The binder covers a patch of β-strands and adjoining loops on the glycine cleavage system H protein of Bifidobacteriaceae, where hydrophobic side chains lie beside acidic ones. It is a minibinder of 81 residues that meets this surface with its second and third helices. Nothing here has been assayed: all structures and effects on binding are computed.

Target sequence: MDSNEIGFDTGSATDGGVDPFGSPSADSGARAGRTGIRTGKSGNTADSIDMPEELSYSEDHVWVDTSVSPAVLGITAYAADKMGSLVYIDFPAEGDHVRAGDEALEVESAKAISPVPVPVDGTVRYINNAADEDPEIVNNDPYGEGWLIKIELDDDEPELLDSEQYAKIVKKQ

Starting binder sequence: SSKLLQEELEKAREEVLRELGKERSEEDIDKAMLPLKIKIVKRLREFFAERGIELSDEDYYEIFKTLNEAYKEAVARFKAQ

Predicted complex (target, then binder):
């Protein structure tokens, strides 16, 4: 069966909440769902879509750093912004083998529940225990400390997008 | 309240185990879980909203933890048969 399930679902009550990825990209940061949980956060970074040129991407808003082994994988700043503050991450087990399209992880917030389809074939070598303990790290530093898993790739040539191609996907949202 | 949440979480846990126990493959269990989780979370949010209660981040943590653990138990039961 194909593994091309939609990357993000929402049960949120925000004005963009039925499908946070169907909205124009200009208004993705304005939700206050959790009173008092969010302590004064990085200014207007929710409106800044950072897409590091050195990373590869998927249509499901997953980034992969294939320049290192094991490869590093997380969700993009755009996806983290659309989810709002994460409260839970459902990680695969270390040692699990995954195939491209498998929904090996989920990210969950008061606003939304979203599978994270992995875009590569490989074996999960590490999960980010810091993100397991404090999921907001993903919102605060999605390309640095907010990585999700490290995967030993089966194949040297996964089918991934560069930053320019991914930017076109986000603009269509 | 904490007691009310724990009562509803136990019902949610049992619902996940029952519904996923109907599936005939691990792949079908996996496909069924996301819609089931969304349905349950929406129902819990509405249940508490009707009572004037807005769920906190810690409440959502407990909800997601309960549902995800029930899913893992359902998979374990399937693999044991």

On the target, V87, Y88, A110, I113 and P115 provide the nonpolar surface, and D90, E106 and E108 the negative charge. Each round edits the running best, initially the starting binder, and only edits that improve on it are carried forward.

## Round 1: positions 61 and 64

Scoring Y61->F with F64->D suggests much poorer binding to the target. Beforehand, binder Y61 rests on target Y88, and binder F64 sits among target V87, Y88, E108, S109 and I113. The variant cannot be placed reliably. Burying a carboxylate beside target E108 is plausibly costly, although neither edit is tested alone.

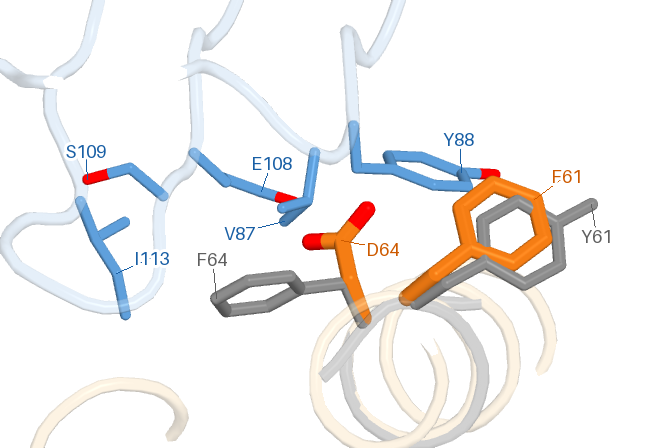
F64->D and Y61->F laid onto the earlier pose, with old side chains gray, new ones orange, and target V87, Y88, E108, S109 and I113 blue. In every panel, a dashed line is a polar contact in that particular model; the discussion ignores those that don't recur across predictions.

## Round 2: positions 54 and 61

What happens to predicted binding with E54->W and Y61->M is that it goes down. Binder loop position 54 makes no lasting contact with either side chain. At 61, methionine only grazes target V87 and Y88, whereas tyrosine lies against Y88, so looser packing may contribute.

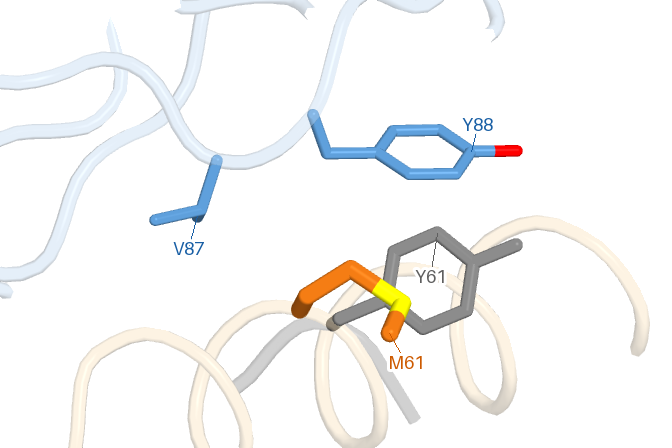
Y61->M beside target V87 and Y88.

## Round 3: positions 64 and 72

F64->Y and K72->N on the binder: predicted binding far down against the running best. No dependable pose emerges. Tyrosine brings a hydroxyl into the largely nonpolar site of binder F64, and asparagine cannot reproduce the salt bridge from binder K72 to target D90. Either could be responsible.

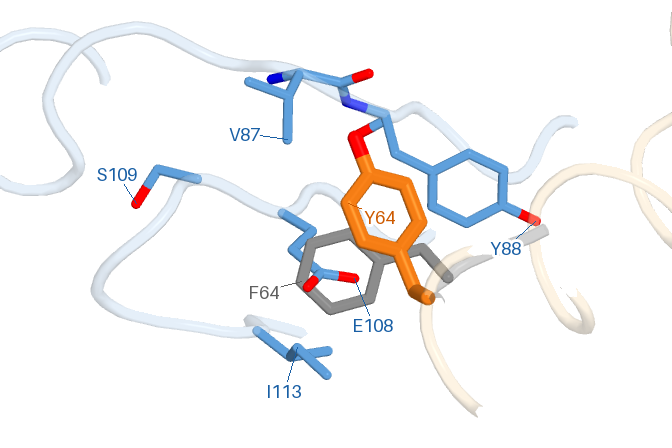
F64->Y among target V87, Y88, E108, S109 and I113.

## Round 4: positions 37 and 56

K37->W with S56->W is a large loss for modelled binding. Binder K37 pairs with target E106 and E108 and lies along I113, while binder loop residue S56 has no steady partner. The variant's placement is uncertain, but exchanging those salt bridges for a bulky neutral ring is a likely cause.

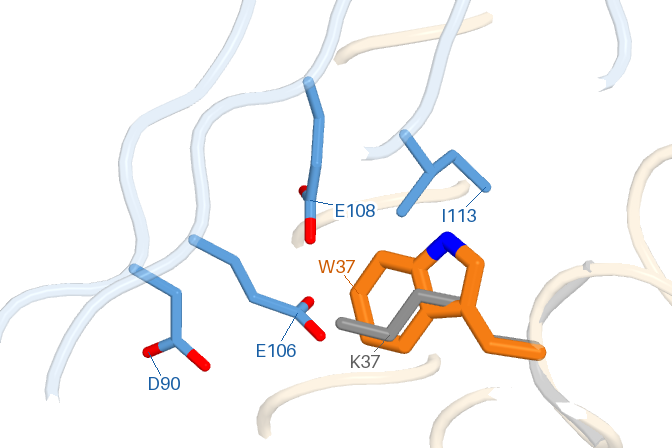
K37->W laid onto the earlier pose, near target D90, E106, E108 and I113.

## Round 5: position 34

With L34->F, the predicted affinity of the binder stays about where it was. Leucine, on helix 2, touches target P115, and phenylalanine also reaches V18, E106 and I113. However, the pose shifts and binder R45 loses its hydrogen bond to the backbone of target A110, perhaps offsetting the added packing.

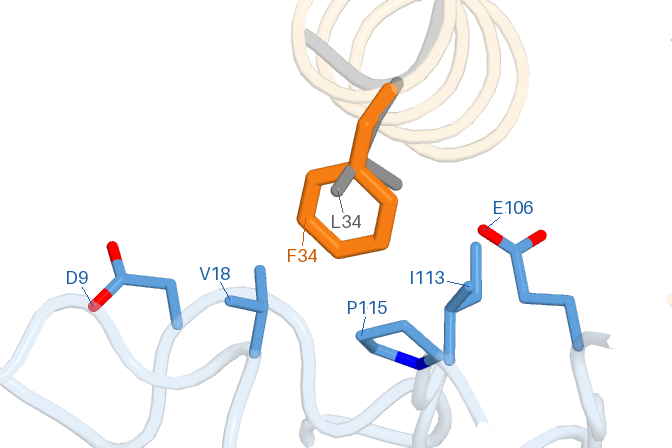
L34->F with target V18, E106, I113 and P115.

## Round 6: positions 45 and 68

The binder is changed by R45->K and N68->I. What follows for computed binding is severe impairment, with no trustworthy pose. In the running best, binder R45 hydrogen-bonds to the target A110 backbone, and binder N68 to target E108 while resting against Y88 and D90. Lysine has different reach and geometry, and isoleucine's side chain cannot hydrogen-bond, so both links may suffer.

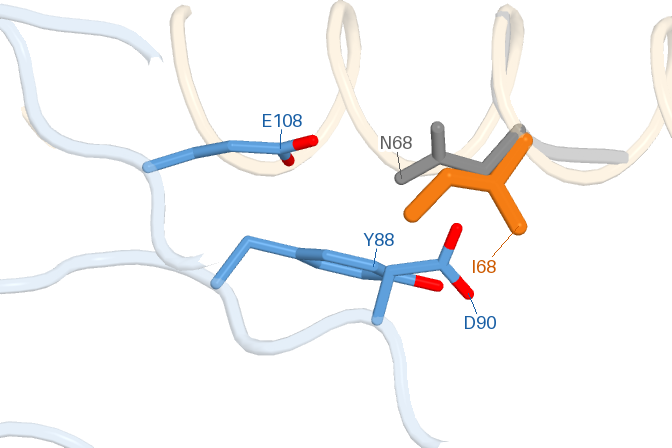
N68->I laid onto the earlier pose, beside target Y88, D90 and E108.

## Round 7: positions 34 and 68

Scoring L34->N with N68->F suggests far poorer binding, and the binder again finds no reliable placement. A polar group replaces the leucine against target P115, and a large ring replaces the hydrogen-bond donor to target E108. Together with round 6, this hints that binder N68 matters, without isolating it.

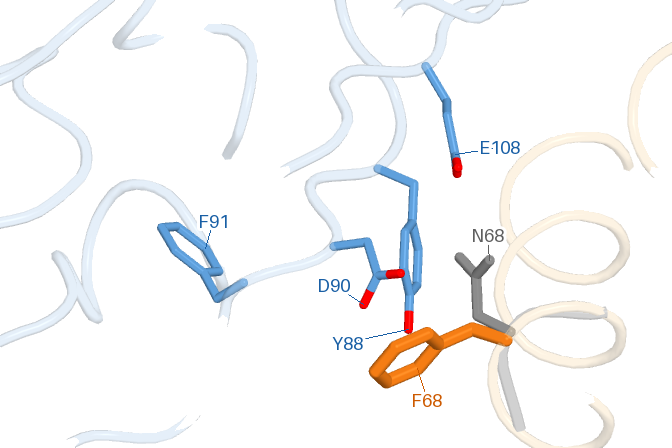
N68->F laid onto the earlier pose, beside target Y88, D90, F91 and E108.

## Round 8: positions 60 and 61

Under Y60->F and Y61->K, predicted binding goes up sharply, and both edits are carried forward. Binder position 60 keeps its contact with target A110. Position 61 leaves target Y88 to lie against V87 and hydrogen-bond to the E133 backbone. Lysine's hydrocarbon stem and positive tip plausibly suit this partly nonpolar, acidic surface, but the gain belongs to the pair.

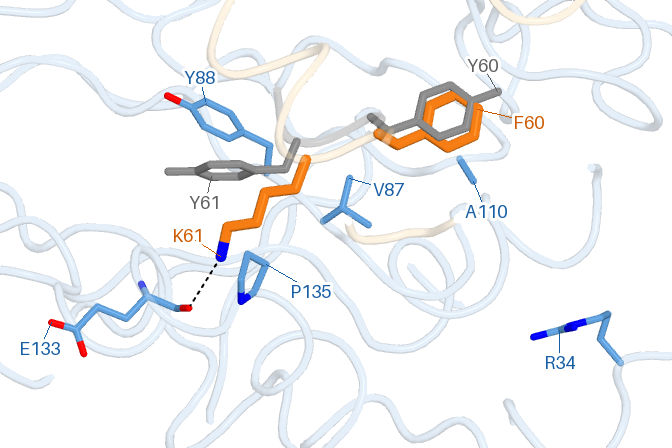
Y61->K and Y60->F with target V87, Y88, A110 and E133.

## Round 9: position 71

Y71->K on the binder: modelled binding up against the running best, so the edit is kept. Tyrosine at this helix 3 position has no persistent contact, whereas lysine brushes target D90. The contact is light, and charge attraction probably explains more than packing does.

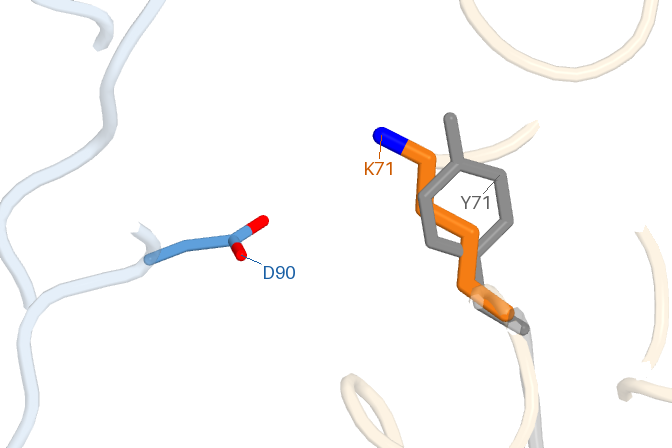
Y71->K near target D90.

## Round 10: positions 34 and 72

L34->W with K72->N is a predicted loss for binding. Tryptophan extends leucine's contact with target P115 to E106, I113 and S114, and binder F64 gains contact with target S109. Binder K72 by now has no steady partner, nor does asparagine. These contacts do not explain the loss, though removing a positive charge near an acidic surface might.

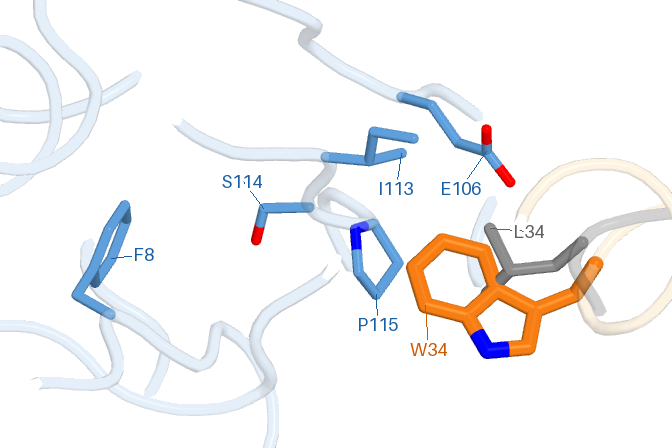
L34->W with target E106, I113, S114 and P115.

## Round 11: position 57

With D57->I, the expected affinity for the target falls. Both side chains rest on target V87, and isoleucine removes a like-charge approach to target E136, so the contacts offer no explanation. Aspartate near the start of helix 3 may instead help stabilize the binder itself.

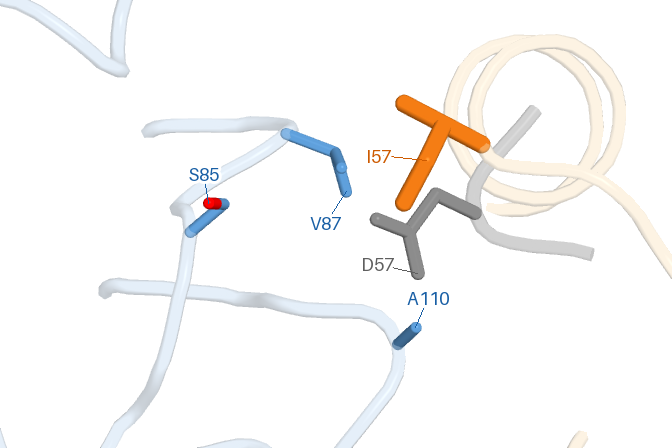
D57->I near target S85, V87 and A110.

## Round 12: position 60

The binder is changed by F60->Y, restoring the starting residue. What follows for predicted binding is little net effect. Either ring lies on target A110, although with tyrosine the pose moves and binder R45 loses its bond to that residue's backbone. The hydroxyl seems tolerated here, and F60 stays.

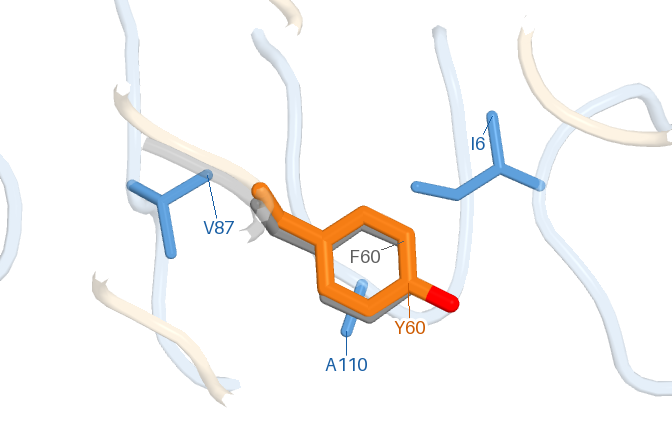
F60->Y with target I6, V87 and A110.

## Round 13: positions 30 and 72

Scoring D30->K with K72->W suggests better binding, and both edits join the running best. Neither old side chain holds a steady contact. Binder K30 now just reaches target D96, while binder W72 hydrogen-bonds to target D90 and lies against P92. The charge reversal could help, as could an indole that offers both a donor and a flat face.

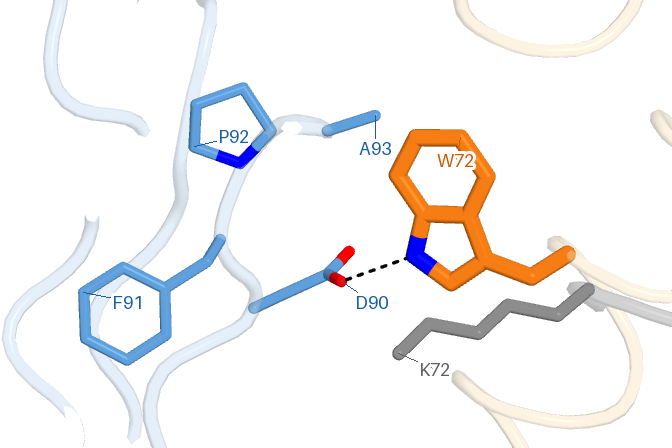
K72->W beside target D90, F91, P92 and A93.

## Round 14: position 61

What happens to computed binding with K61->Y is that it roughly stays put. Lysine, now touching only target V87, gives way to tyrosine on Y88, and binder F64 picks up target S109. K61 is retained. Neither single reversal undoes the gain of round 8 in these later designs, so its source remains unresolved.

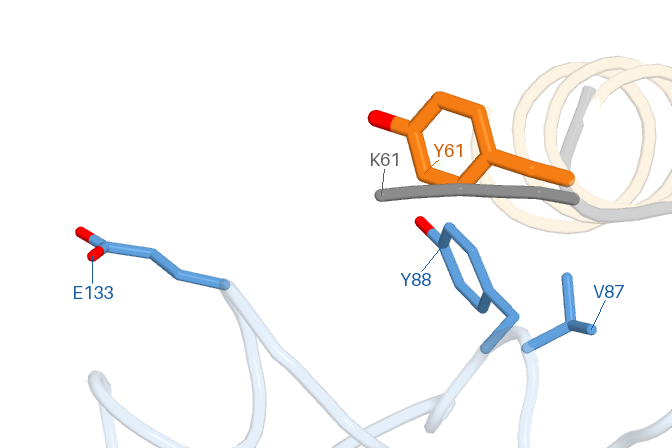
K61->Y with target V87, Y88 and E133.

## Round 15: positions 38 and 72

I38->Y and W72->N on the binder: predicted binding about flat against the running best. Position 38 trades target T10 for N4, E5 and I113, hydrogen-bonding to the I113 backbone, while position 72 gives up target D90 and P92. Binder K37 gains a salt bridge to target D90, and binder V41 meets target I113. Gains and losses may cancel, and neither edit is kept.

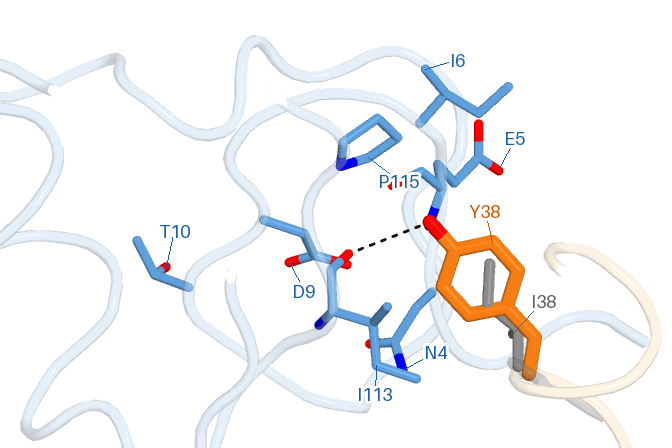
I38->Y with target N4, E5, T10 and I113.

## Round 16: positions 30 and 42

K30->Y with K42->Y is roughly binding-neutral in the prediction. Binder K30 only skims target D96, and binder K42 target A13 and T14. The pose shifts and neither tyrosine finds a lasting partner, suggesting that both positions are peripheral. The lysines remain.

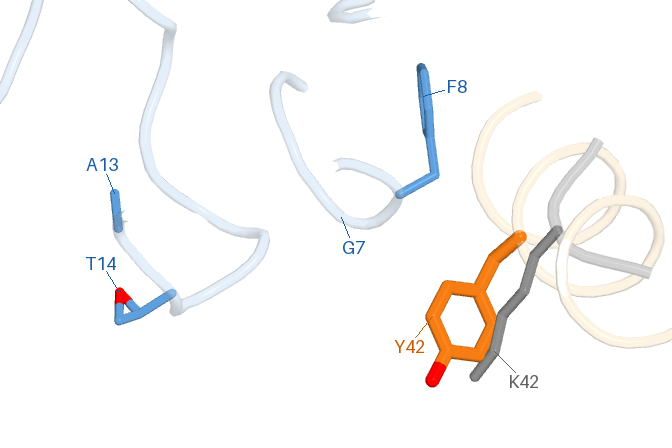
K42->Y near target G7, F8, A13 and T14.

## Round 17: position 34

With L34->Y, modelled affinity stays about where it was. Leucine lightly touches target E106, I113 and P115, whereas tyrosine settles against the latter two and hydrogen-bonds to the I113 backbone. Binder I38 and V41 also gain target I113, and binder F64 gains target S109. Why these contacts bring no benefit is unclear, and L34 stays.

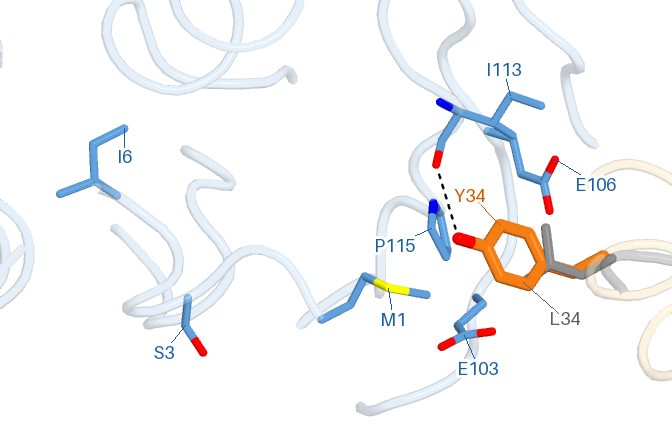
L34->Y with target E106, I113 and P115.

## What the target asks of a binder

The best design overall comes from round 13. It carries D30->K, Y60->F, Y61->K, Y71->K and K72->W, and is predicted to bind far better than the start, with a confidently modelled interface.

Final binder sequence: SSKLLQEELEKAREEVLRELGKERSEEDIKKAMLPLKIKIVKRLREFFAERGIELSDEDFKEIFKTLNEAKWEAVARFKAQ

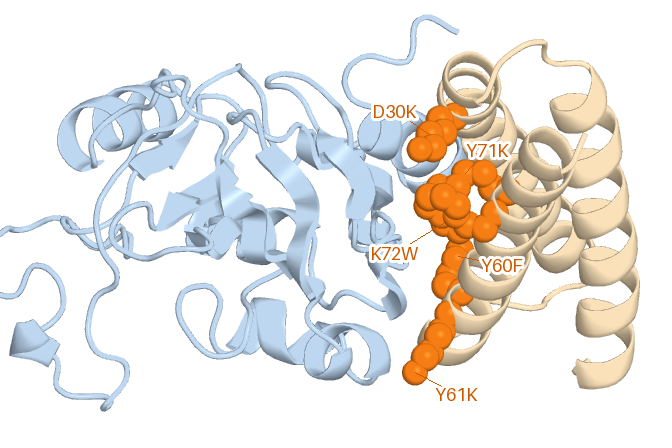
The final complex, with the target pale blue, the binder pale orange and side chains that differ from the start as orange spheres.

The predictions favor a binder core of phenylalanine at 64 against target V87, Y88 and I113, lysine at 37 against target E106 and E108, a small polar donor at 68 for target E108, and arginine at 45 for the target A110 backbone. Each of these preferences is inferred from paired edits. Around target D90, they favor lysine at binder position 71 and, less certainly, tryptophan at 72. Binder position 60 accepts phenylalanine or tyrosine, and 61 lysine or tyrosine, although F60 with K61 far outranks two tyrosines.

The predictions argue against isoleucine in place of binder D57 and, more tentatively, against polar groups at 64, hydrophobic replacements at 37 or 68, and methionine at 61. Larger rings at binder position 34 add contacts with no predicted gain.